Designing a nanobody against DinB

A tyrosine set in a strand is the only aromatic residue of this site on damage-inducible protein DinB, a surface built from helices, strands and loops. The binder is a nanobody, with binding loops CDR1, CDR2 and CDR3. All structures and binding effects here are computed estimates that only experiments could confirm.

Target sequence: MKSYFHQLFDYNYYCNKKLIEACSEMKEVSARTAELFSHILNAHHIWNARLNGSEPQYGVWDVHALSDWADIHYENQRASFELITNADDLEKRVGYENSEGRSFSNTLRDILFHILNHSTHHRAQIVAEIRASGAEPPALDYIFYKR

Starting nanobody: QVQLVESGGGPVEAGGSLRLSCAASGRTDDINAMAWFRQAPGKEREFLSVLNWIVNKTSIADSVKGRFTMSRDPAKITVYLQMNGLKPEDTAVYYCAARVIIGRRPGTDPKAYDDWGQGTQVTVSS

Structure prediction before any mutation:
């Protein structure tokens, strides 16, 4: 299970890196694209901080400058990879509070999957924004990555 | 609810060593972290060390780094604090704490912890 999650996080890293590269080559990146990509980075960071027992540095809708995206993405990947490597049991249940003070319990496995699935969801929104602007978005289908 | 029982405290001469134990019972599957704090008379509780049970990572306060080491018995719900090179200023009540619900507070904050032991006294004579 850990090896599979390492591979899925490598794919996630590749996808966000491709979007950063594409956005860096565009004359203009829309405010919505910047908001969505920043949200991907923030949510990933917040989950890593929660699992590490540290205070998060970003709010879920903070907007980051394009020049900062690669460094935040790299640190998110590094922290998640270390976390997966060091965990004893991905089936461990983790109790946590949301921003409203409500308590929830999820397995570490489901939290890791949520990070990946949440990122994929919002990347699809970014791809649609790029296409609507007239630019050609990168091809991010998982099976293409594995070819 | 997690119940915590510290042991291993007592008198020790300066330069000596002690090993504290903290045994957990009750809803131990809910534990996400266990930590050691100490409180000297008239002072606030001081963070010493935390072991995160999700990611298997130990953090230790700079003030005791190189002298104190935290570890866990994987067959038991017990954590240890190995204390070497003890000094009179290490004299305090030593507390074990468990974090069950992860909020936004960092693991160095005593308020991040849900359950506490009664403490064990360490007295270091010169």
């Amino acid at each position: 299970m850990k090896s599979y999650f390492h591979q899925l996080f490598d794919y996630n890293y590749y996808c966000n890196k491709k979007l950063i590269e594409a956005c860096s080559e565009m004359k203009e990146v829309s405010a919505r694209t910047a908001e969505l990509f920043s949200h991907i980075l923030n949510a990933h960071h917040i989950w890593n901080a929660r699992l590490n027992g540290s205070e998060p540095q970003y709010g879920v809708w903070d907007v980051h400058a394009l020049s900062d995206w690669a460094d935040i993405h790299y640190e998110n990947q590094r922290a998640s990879f270390e976390l997966i490597t060091n965990a004893d049991d991905l089936e461990k249940r983790v109790g946590y509070e949301n921003s409203e003070g409500r308590s929830f319990s999820n397995t570490l496995r489901d939290i890791l999957f949520h990070i990946l699935n949440h990122s994929t969801h919002h990347r699809a929104q970014i791809v649609a924004e790029i296409r609507a602007s007239g630019a050609e978005p990168p091809a991010l289908d998982y099976i293409f990555y594995k070819r | 609810q997690v119940q915590l029982v510290e042991s291993g405290g007592g008198p020790v001469e300066a330069g000596g060593s002690l090993r504290l134990s903290c045994a957990a019972s009750g809803r131990t599957d809910d534990i996400n972290a266990m930590a050691w704090f100490r409180q000297a008379p008239g002072k606030e509780r001081e963070f010493l060390s935390v072991l995160n049970w999700i990611v298997n990572k130990t953090s230790i306060a700079d003030s005791v780094k190189g002298r104190f080491t935290m570890s866990r018995d994987p067959a038991k719900i017990t954590v240890y604090l190995q204390m070497n090179g003890l000094k009179p200023e290490d004299t305090a009540v030593y507390y074990c704490a468990a974090r069950v619900i992860i909020g936004r507070r960092p693991g160095t904050d005593p308020k991040a912890y849900d359950d506490w032991g009664q403490g064990t006294q360490v007295t270091v004579s010169s």

Numbering runs sequentially along each chain and follows no antibody scheme. Each round mutates the parent sequence, the best nanobody so far, and is compared with it.

Round 1. What happens on changing isoleucine 102 to leucine in CDR3? Result: Predicted affinity increases, and the mutation is kept. Both residues lie against target Arg50 and Tyr96 and form backbone hydrogen bonds with target Gly95 and Glu97. The contacts do not explain the gain, though leucine, which branches farther from the backbone, may fit better.

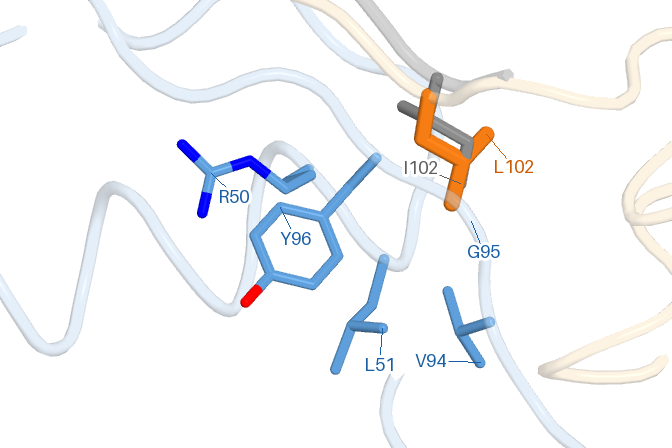
Isoleucine 102 to leucine near target Arg50 and Tyr96, with the old side chain gray, the new one orange and target residues blue. Dashes in these pictures mark polar contacts in a single prediction; only those that persist from model to model count as bonds in the text.

Round 2. How do arginine 99 to valine and arginine 104 to phenylalanine, both in CDR3, fare together? Result: The pair is computed to be unfavorable. Arg104 only grazes the target, whereas Phe104 rests against target Ile46, Arg50, Pro56 and Ser99. Val99 gives up a faint contact with target Gly53. The added packing brings no net benefit, and either mutation could be responsible.

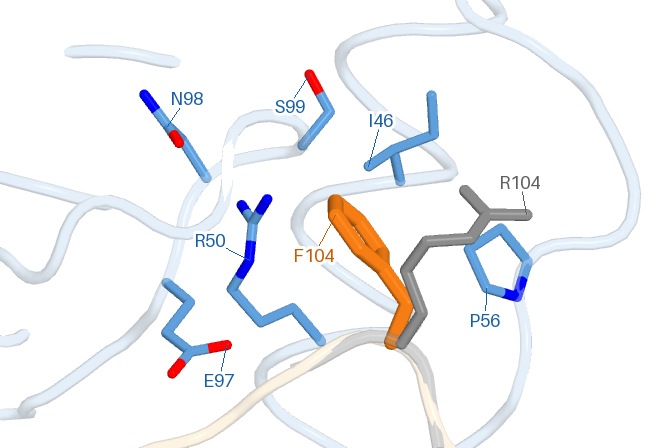
Arginine 104 to phenylalanine, with target Ile46, Arg50, Pro56 and Ser99.

Round 3. What does isoleucine 101 to valine do in CDR3? Result: Predicted affinity is essentially unchanged, and the parent sequence stays. The shorter valine leaves target Gly95 but still meets target Tyr96 and Glu97, so isoleucine's extra carbon appears dispensable.

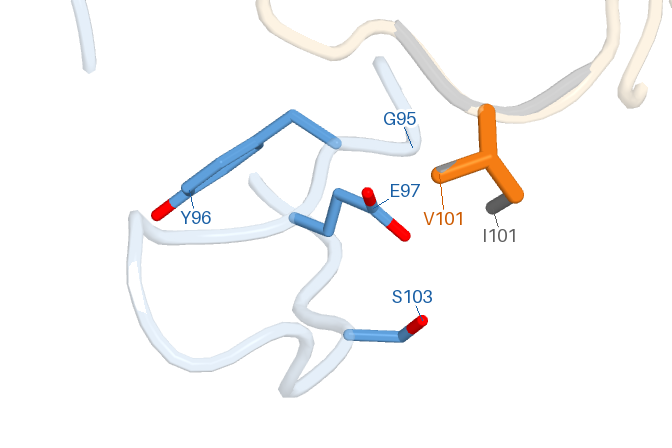
Isoleucine 101 to valine, with target Gly95, Tyr96 and Glu97.

Round 4. What about arginine 99 to serine on its own? Result: The nanobody is much less likely to bind, by the model. Arg99 merely brushes target Gly53, and serine has no lasting contact. Elsewhere, despite some new contacts, binder Asn32 and Asn56 lose hydrogen bonds to target Lys92 and Asp88, and binder Ile54 leaves target Leu51. Arginine may therefore help position the loops.

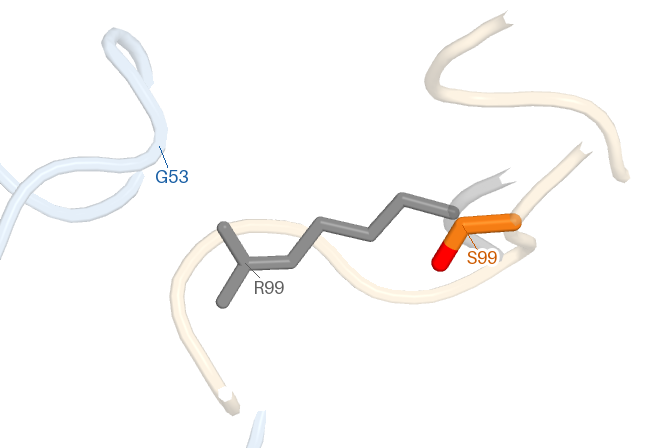
Arginine 99 to serine, with target Gly53.

Round 5. What follows from lysine 57 to alanine in CDR2, with arginine 99 to leucine? Result: There is a large predicted loss. Lys57 forms a salt bridge with target Glu82, which alanine cannot do, and Arg99 is replaced too. The model finds no reliable placement for this nanobody, so its contacts cannot be read.

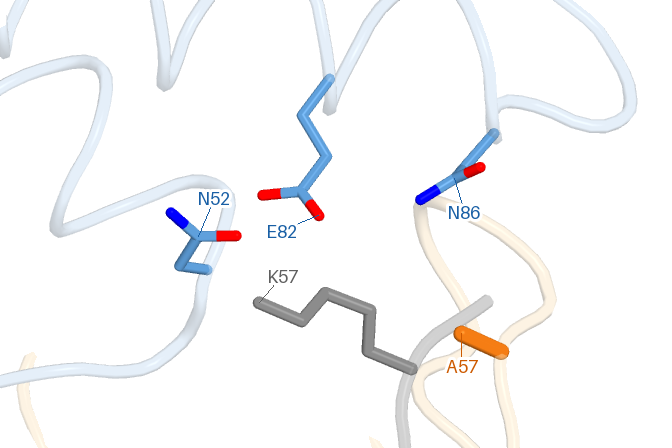
Lysine 57 to alanine, with target Asn52, Glu82 and Asn86.

Round 6. How does glycine 107 to arginine affect CDR3? Result: It is predicted to be severely damaging. Gly107 hydrogen-bonds backbone to backbone with target Gly53, while arginine only skims target Gly53 and Ser54. That bond disappears, as does the one from binder Asn56 to target Asp88. A long, charged side chain seems to sit poorly against this loop.

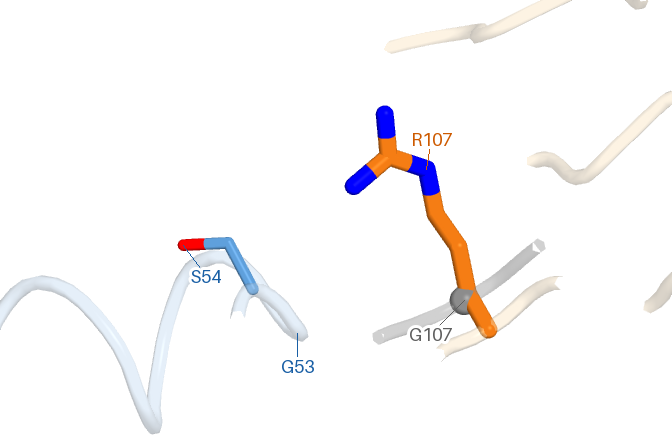
Glycine 107 to arginine, with target Gly53 and Ser54.

Round 7. What comes of alanine 33 to threonine in CDR1? Result: Predicted affinity decreases sharply. Neither residue holds a contact with the target, yet binder Asn32, Ile54 and Leu102 lose contacts with target Lys92, Leu51 and Arg50, respectively. The larger, branched threonine may nudge the neighboring loops out of place.

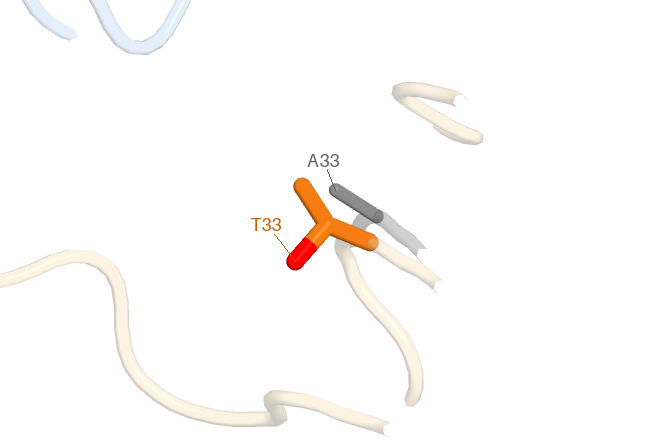
Alanine 33 to threonine, with no target residue close enough to draw.

Round 8. How does valine 55 to tryptophan in CDR2 combine with arginine 99 to tyrosine? Result: The combination is computed to be strongly unfavorable. Val55 touches target Leu83, and tryptophan spreads onto target Leu51, Asn52, Ala79 and Glu82 as well. Tyr99 makes no stable contact. Losing Arg99 could be explanation enough, so tryptophan's own effect is unknown.

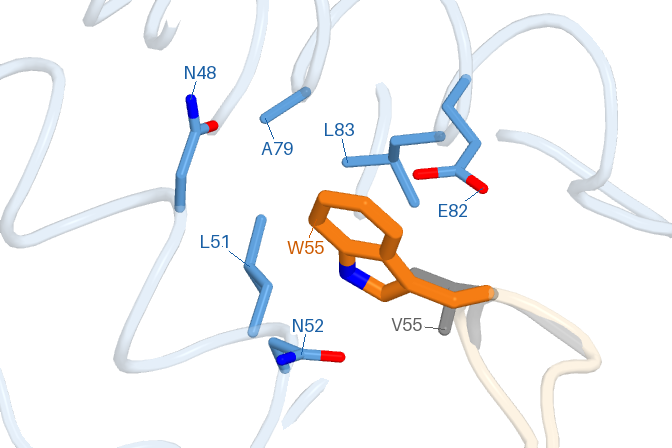
Valine 55 to tryptophan, with target Leu51, Asn52, Ala79, Glu82 and Leu83.

Round 9. What is the effect of arginine 99 to glutamine? Result: A large predicted loss follows. Glutamine drops the light touch on target Gly53, which seems too little to explain it. With serine also faring badly, polarity alone appears insufficient, and arginine's charge or reach may support the binder's own structure.

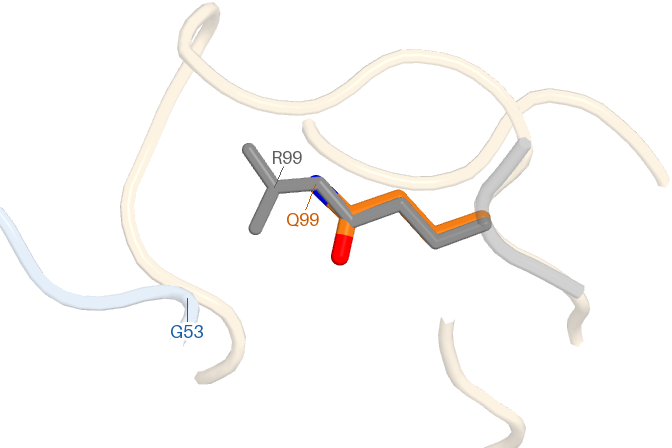
Arginine 99 to glutamine, with target Gly53.

Round 10. What happens with glycine 107 to phenylalanine? Result: It is predicted to be advantageous and joins the parent sequence. Phe107 keeps the backbone bond to target Gly53 and adds packing against that residue and target Asn52. Binder Leu102 now also reaches target Leu51 and Val94, and binder Pro106 meets target Ser54, although the hydrogen bond from binder Asn52 to target Asn52 is lost. A flat, nonpolar ring probably covers this loop as arginine cannot.

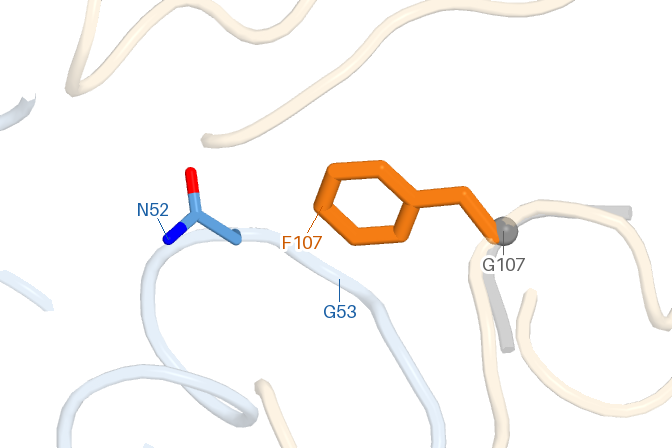
Glycine 107 to phenylalanine, with target Asn52 and Gly53.

Round 11. How do leucine 102 to isoleucine and phenylalanine 107 to tyrosine perform together? Result: Predicted affinity decreases steeply. Ile102 falls short of target Leu51 and Val94. Tyr107 still lies on target Gly53 but loses the backbone bond and the contact with target Asn52. The reversal at 102 probably contributes, given round 1, and the hydroxyl's share is uncertain.

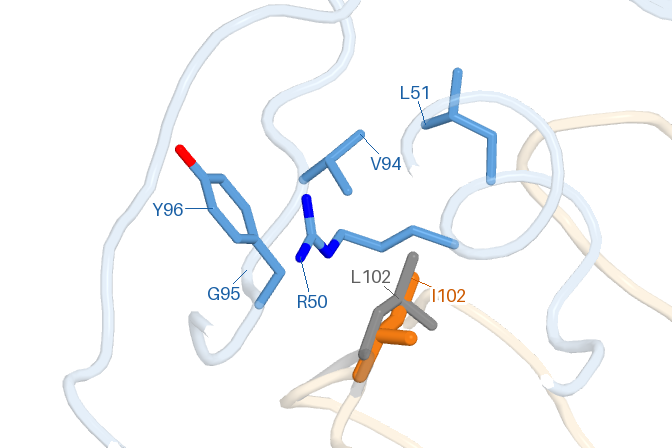
Leucine 102 to isoleucine, with target Arg50, Leu51, Val94 and Tyr96.

Round 12. What do arginine 104 to glycine and proline 106 to glutamate do in CDR3? Result: They are predicted to be tolerated without benefit and are not kept. Gly104 gives up arginine's packing on target Pro56. Glu106 stays against target Ser54 and trades proline's packing on target Glu55 for a hydrogen bond to its backbone. Binder Arg99 also bonds to target Gly53, perhaps offsetting reduced packing by binder Leu102 and Phe107.

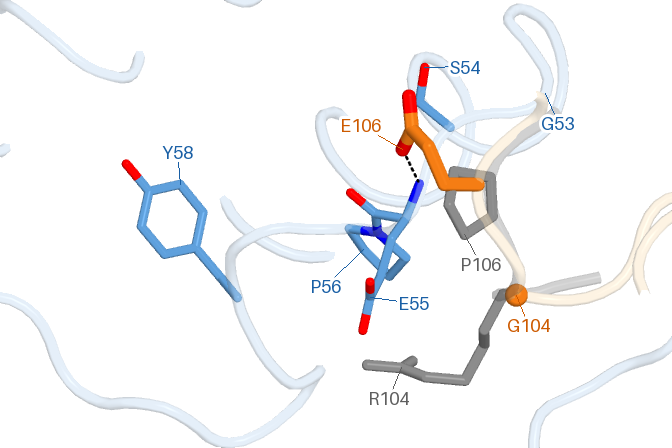
Arginine 104 to glycine and proline 106 to glutamate, with target Ser54, Glu55 and Pro56.

Round 13. What about aspartate 29 to alanine with asparagine 32 to arginine in CDR1? Result: By the model, binding becomes far less likely. In the parent sequence, binder Asp29, Ile31 and Asn32 hydrogen-bond to target Lys92, and Asn32 also to the backbone of target Gly95. These bonds vanish. Arg32 bonds to the backbone of target Arg93 but brings its positive charge beside that lysine. Repulsion is plausible, though neither mutation is tested alone.

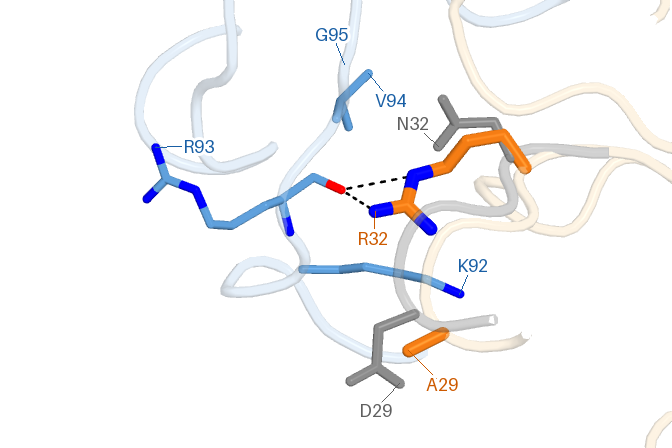
Aspartate 29 to alanine and asparagine 32 to arginine, with target Lys92, Arg93 and Gly95.

Round 14. How does valine 55 to isoleucine pair with leucine 102 to isoleucine? Result: This gives a predicted loss. Ile55 keeps target Leu83 and adds target Asn52, but Ile102 again misses target Leu51 and Val94, and binder Phe107 slips off target Asn52. This fits a preference for leucine at 102 and leaves Ile55's effect unresolved.

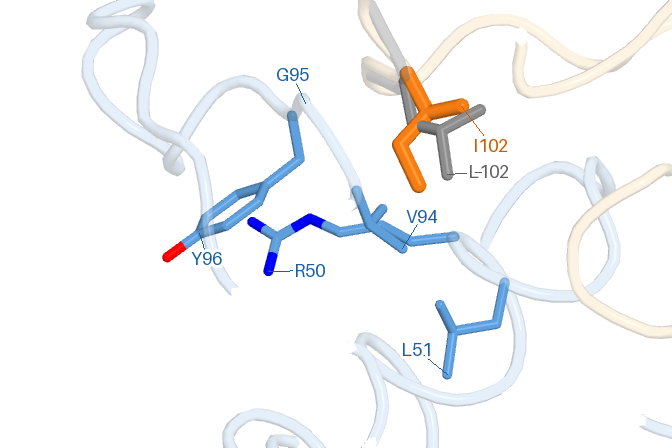
Leucine 102 to isoleucine, with target Leu51, Val94 and Tyr96.

Round 15. What does isoleucine 101 to threonine change? Result: The computed effect is neutral, so Ile101 stays. Like valine, threonine leaves target Gly95 and retains target Tyr96 and Glu97. A branched shape may matter more here than being wholly nonpolar.

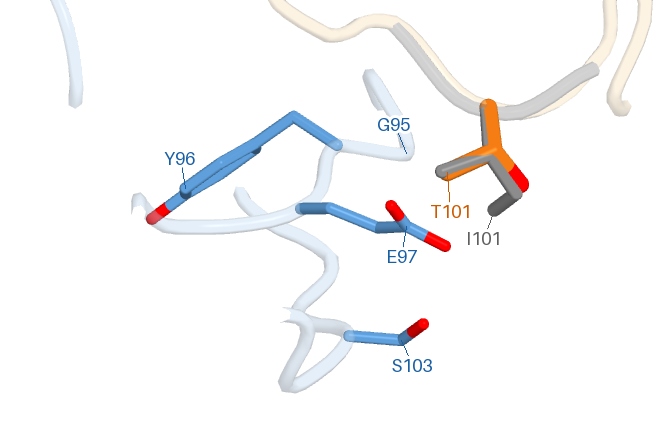
Isoleucine 101 to threonine, with target Gly95, Tyr96 and Glu97.

Round 16. What follows from tryptophan 53 to tyrosine and valine 55 to asparagine in CDR2? Result: The pair is computed to be favorable, and both are carried forward. Either ring at 53 only grazes target Lys92. Asn55 preserves valine's contact with target Leu83 and adds a hydrogen bond to target Asn52. Binder Lys57 gains packing on target Glu82, while binder Asn32 loses its bond to target Lys92. The new hydrogen bond may help, but credit belongs to the pair.

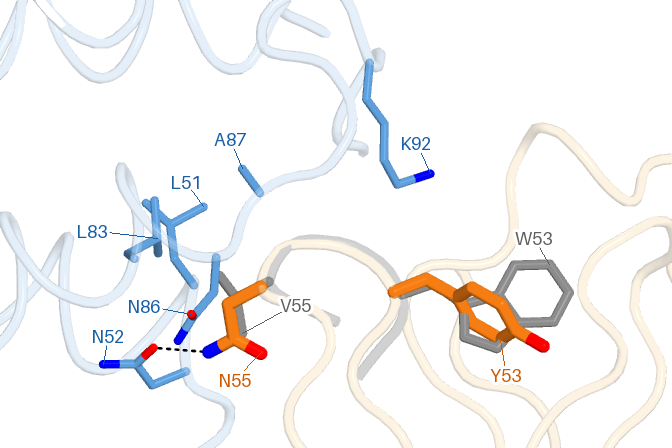
Tryptophan 53 to tyrosine and valine 55 to asparagine, with target Asn52, Leu83 and Lys92.

Round 17. How does isoleucine 31 to leucine fare in CDR1? Result: Predicted affinity holds about level, and Ile31 remains. Both residues bond to target Lys92 through the backbone, which may be why the side chain matters little. Binder Asp29 loses its bond to that lysine, and binder Lys57 its packing on target Glu82, at no clear cost.

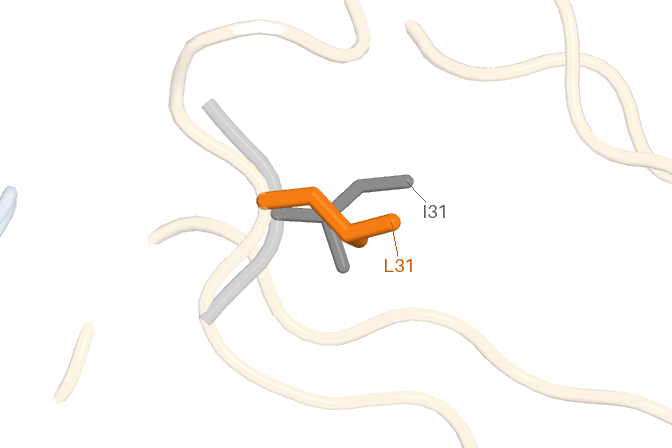
Isoleucine 31 to leucine, with no target residue close enough to draw.

Round 18. What comes of proline 106 to serine? Result: There is no clear predicted gain or loss, and the parent sequence stands. Proline rests on target Ser54 and Glu55, whereas serine only brushes that loop, and binder Phe107 leaves target Asn52. As in round 12, proline seems replaceable.

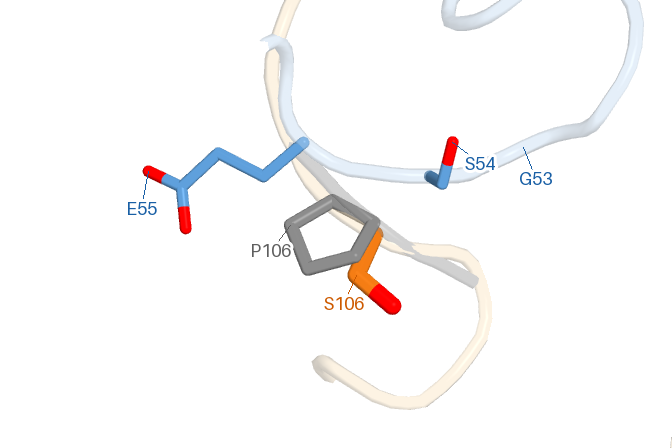
Proline 106 to serine, with target Gly53, Ser54 and Glu55.

The best design comes from round 16 and carries Tyr53, Asn55, Leu102 and Phe107. It is predicted to bind far better than the starting nanobody, and its interface is modelled with confidence.

Final nanobody: QVQLVESGGGPVEAGGSLRLSCAASGRTDDINAMAWFRQAPGKEREFLSVLNYINNKTSIADSVKGRFTMSRDPAKITVYLQMNGLKPEDTAVYYCAARVILGRRPFTDPKAYDDWGQGTQVTVSS

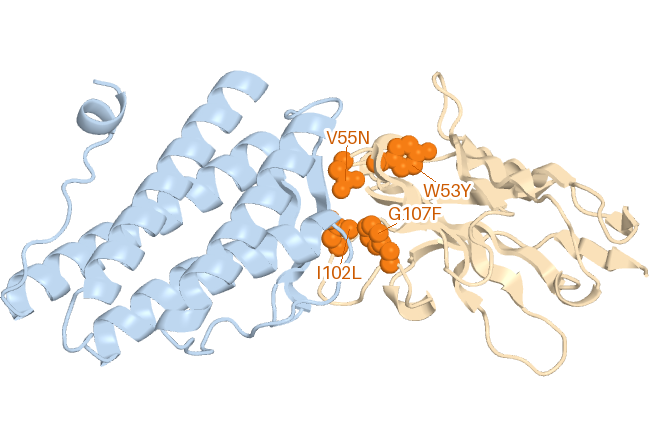
The whole final complex, with the target pale blue, the binder pale orange and side chains that differ from the start as orange spheres.

What does this target want from a binder? The predictions favor leucine at binder position 102, lying among target Arg50, Leu51, Val94 and Tyr96 while its backbone pairs with target Gly95 and Glu97. At 107 they favor phenylalanine over target Asn52 and Gly53, with the backbone bond intact. In CDR2 they favor Tyr53 together with Asn55, whose amide reaches target Asn52.

Supporting contacts, none tested singly, come from binder Ile54 on target Leu51, Val94 and Leu108, binder Lys57 opposite target Glu82, and binder Asn56 and framework Arg72 at target Asp88. CDR1 backbone bonds hold target Lys92. Binder positions 31, 101 and 106 accept the substitutions tried, as does glycine at 104 alongside Glu106.

The predictions argue against replacing binder Arg99 or enlarging Ala33, however little they touch the target. They also disfavor arginine at 107, isoleucine at 102 and, less certainly, added positive charge beside target Lys92.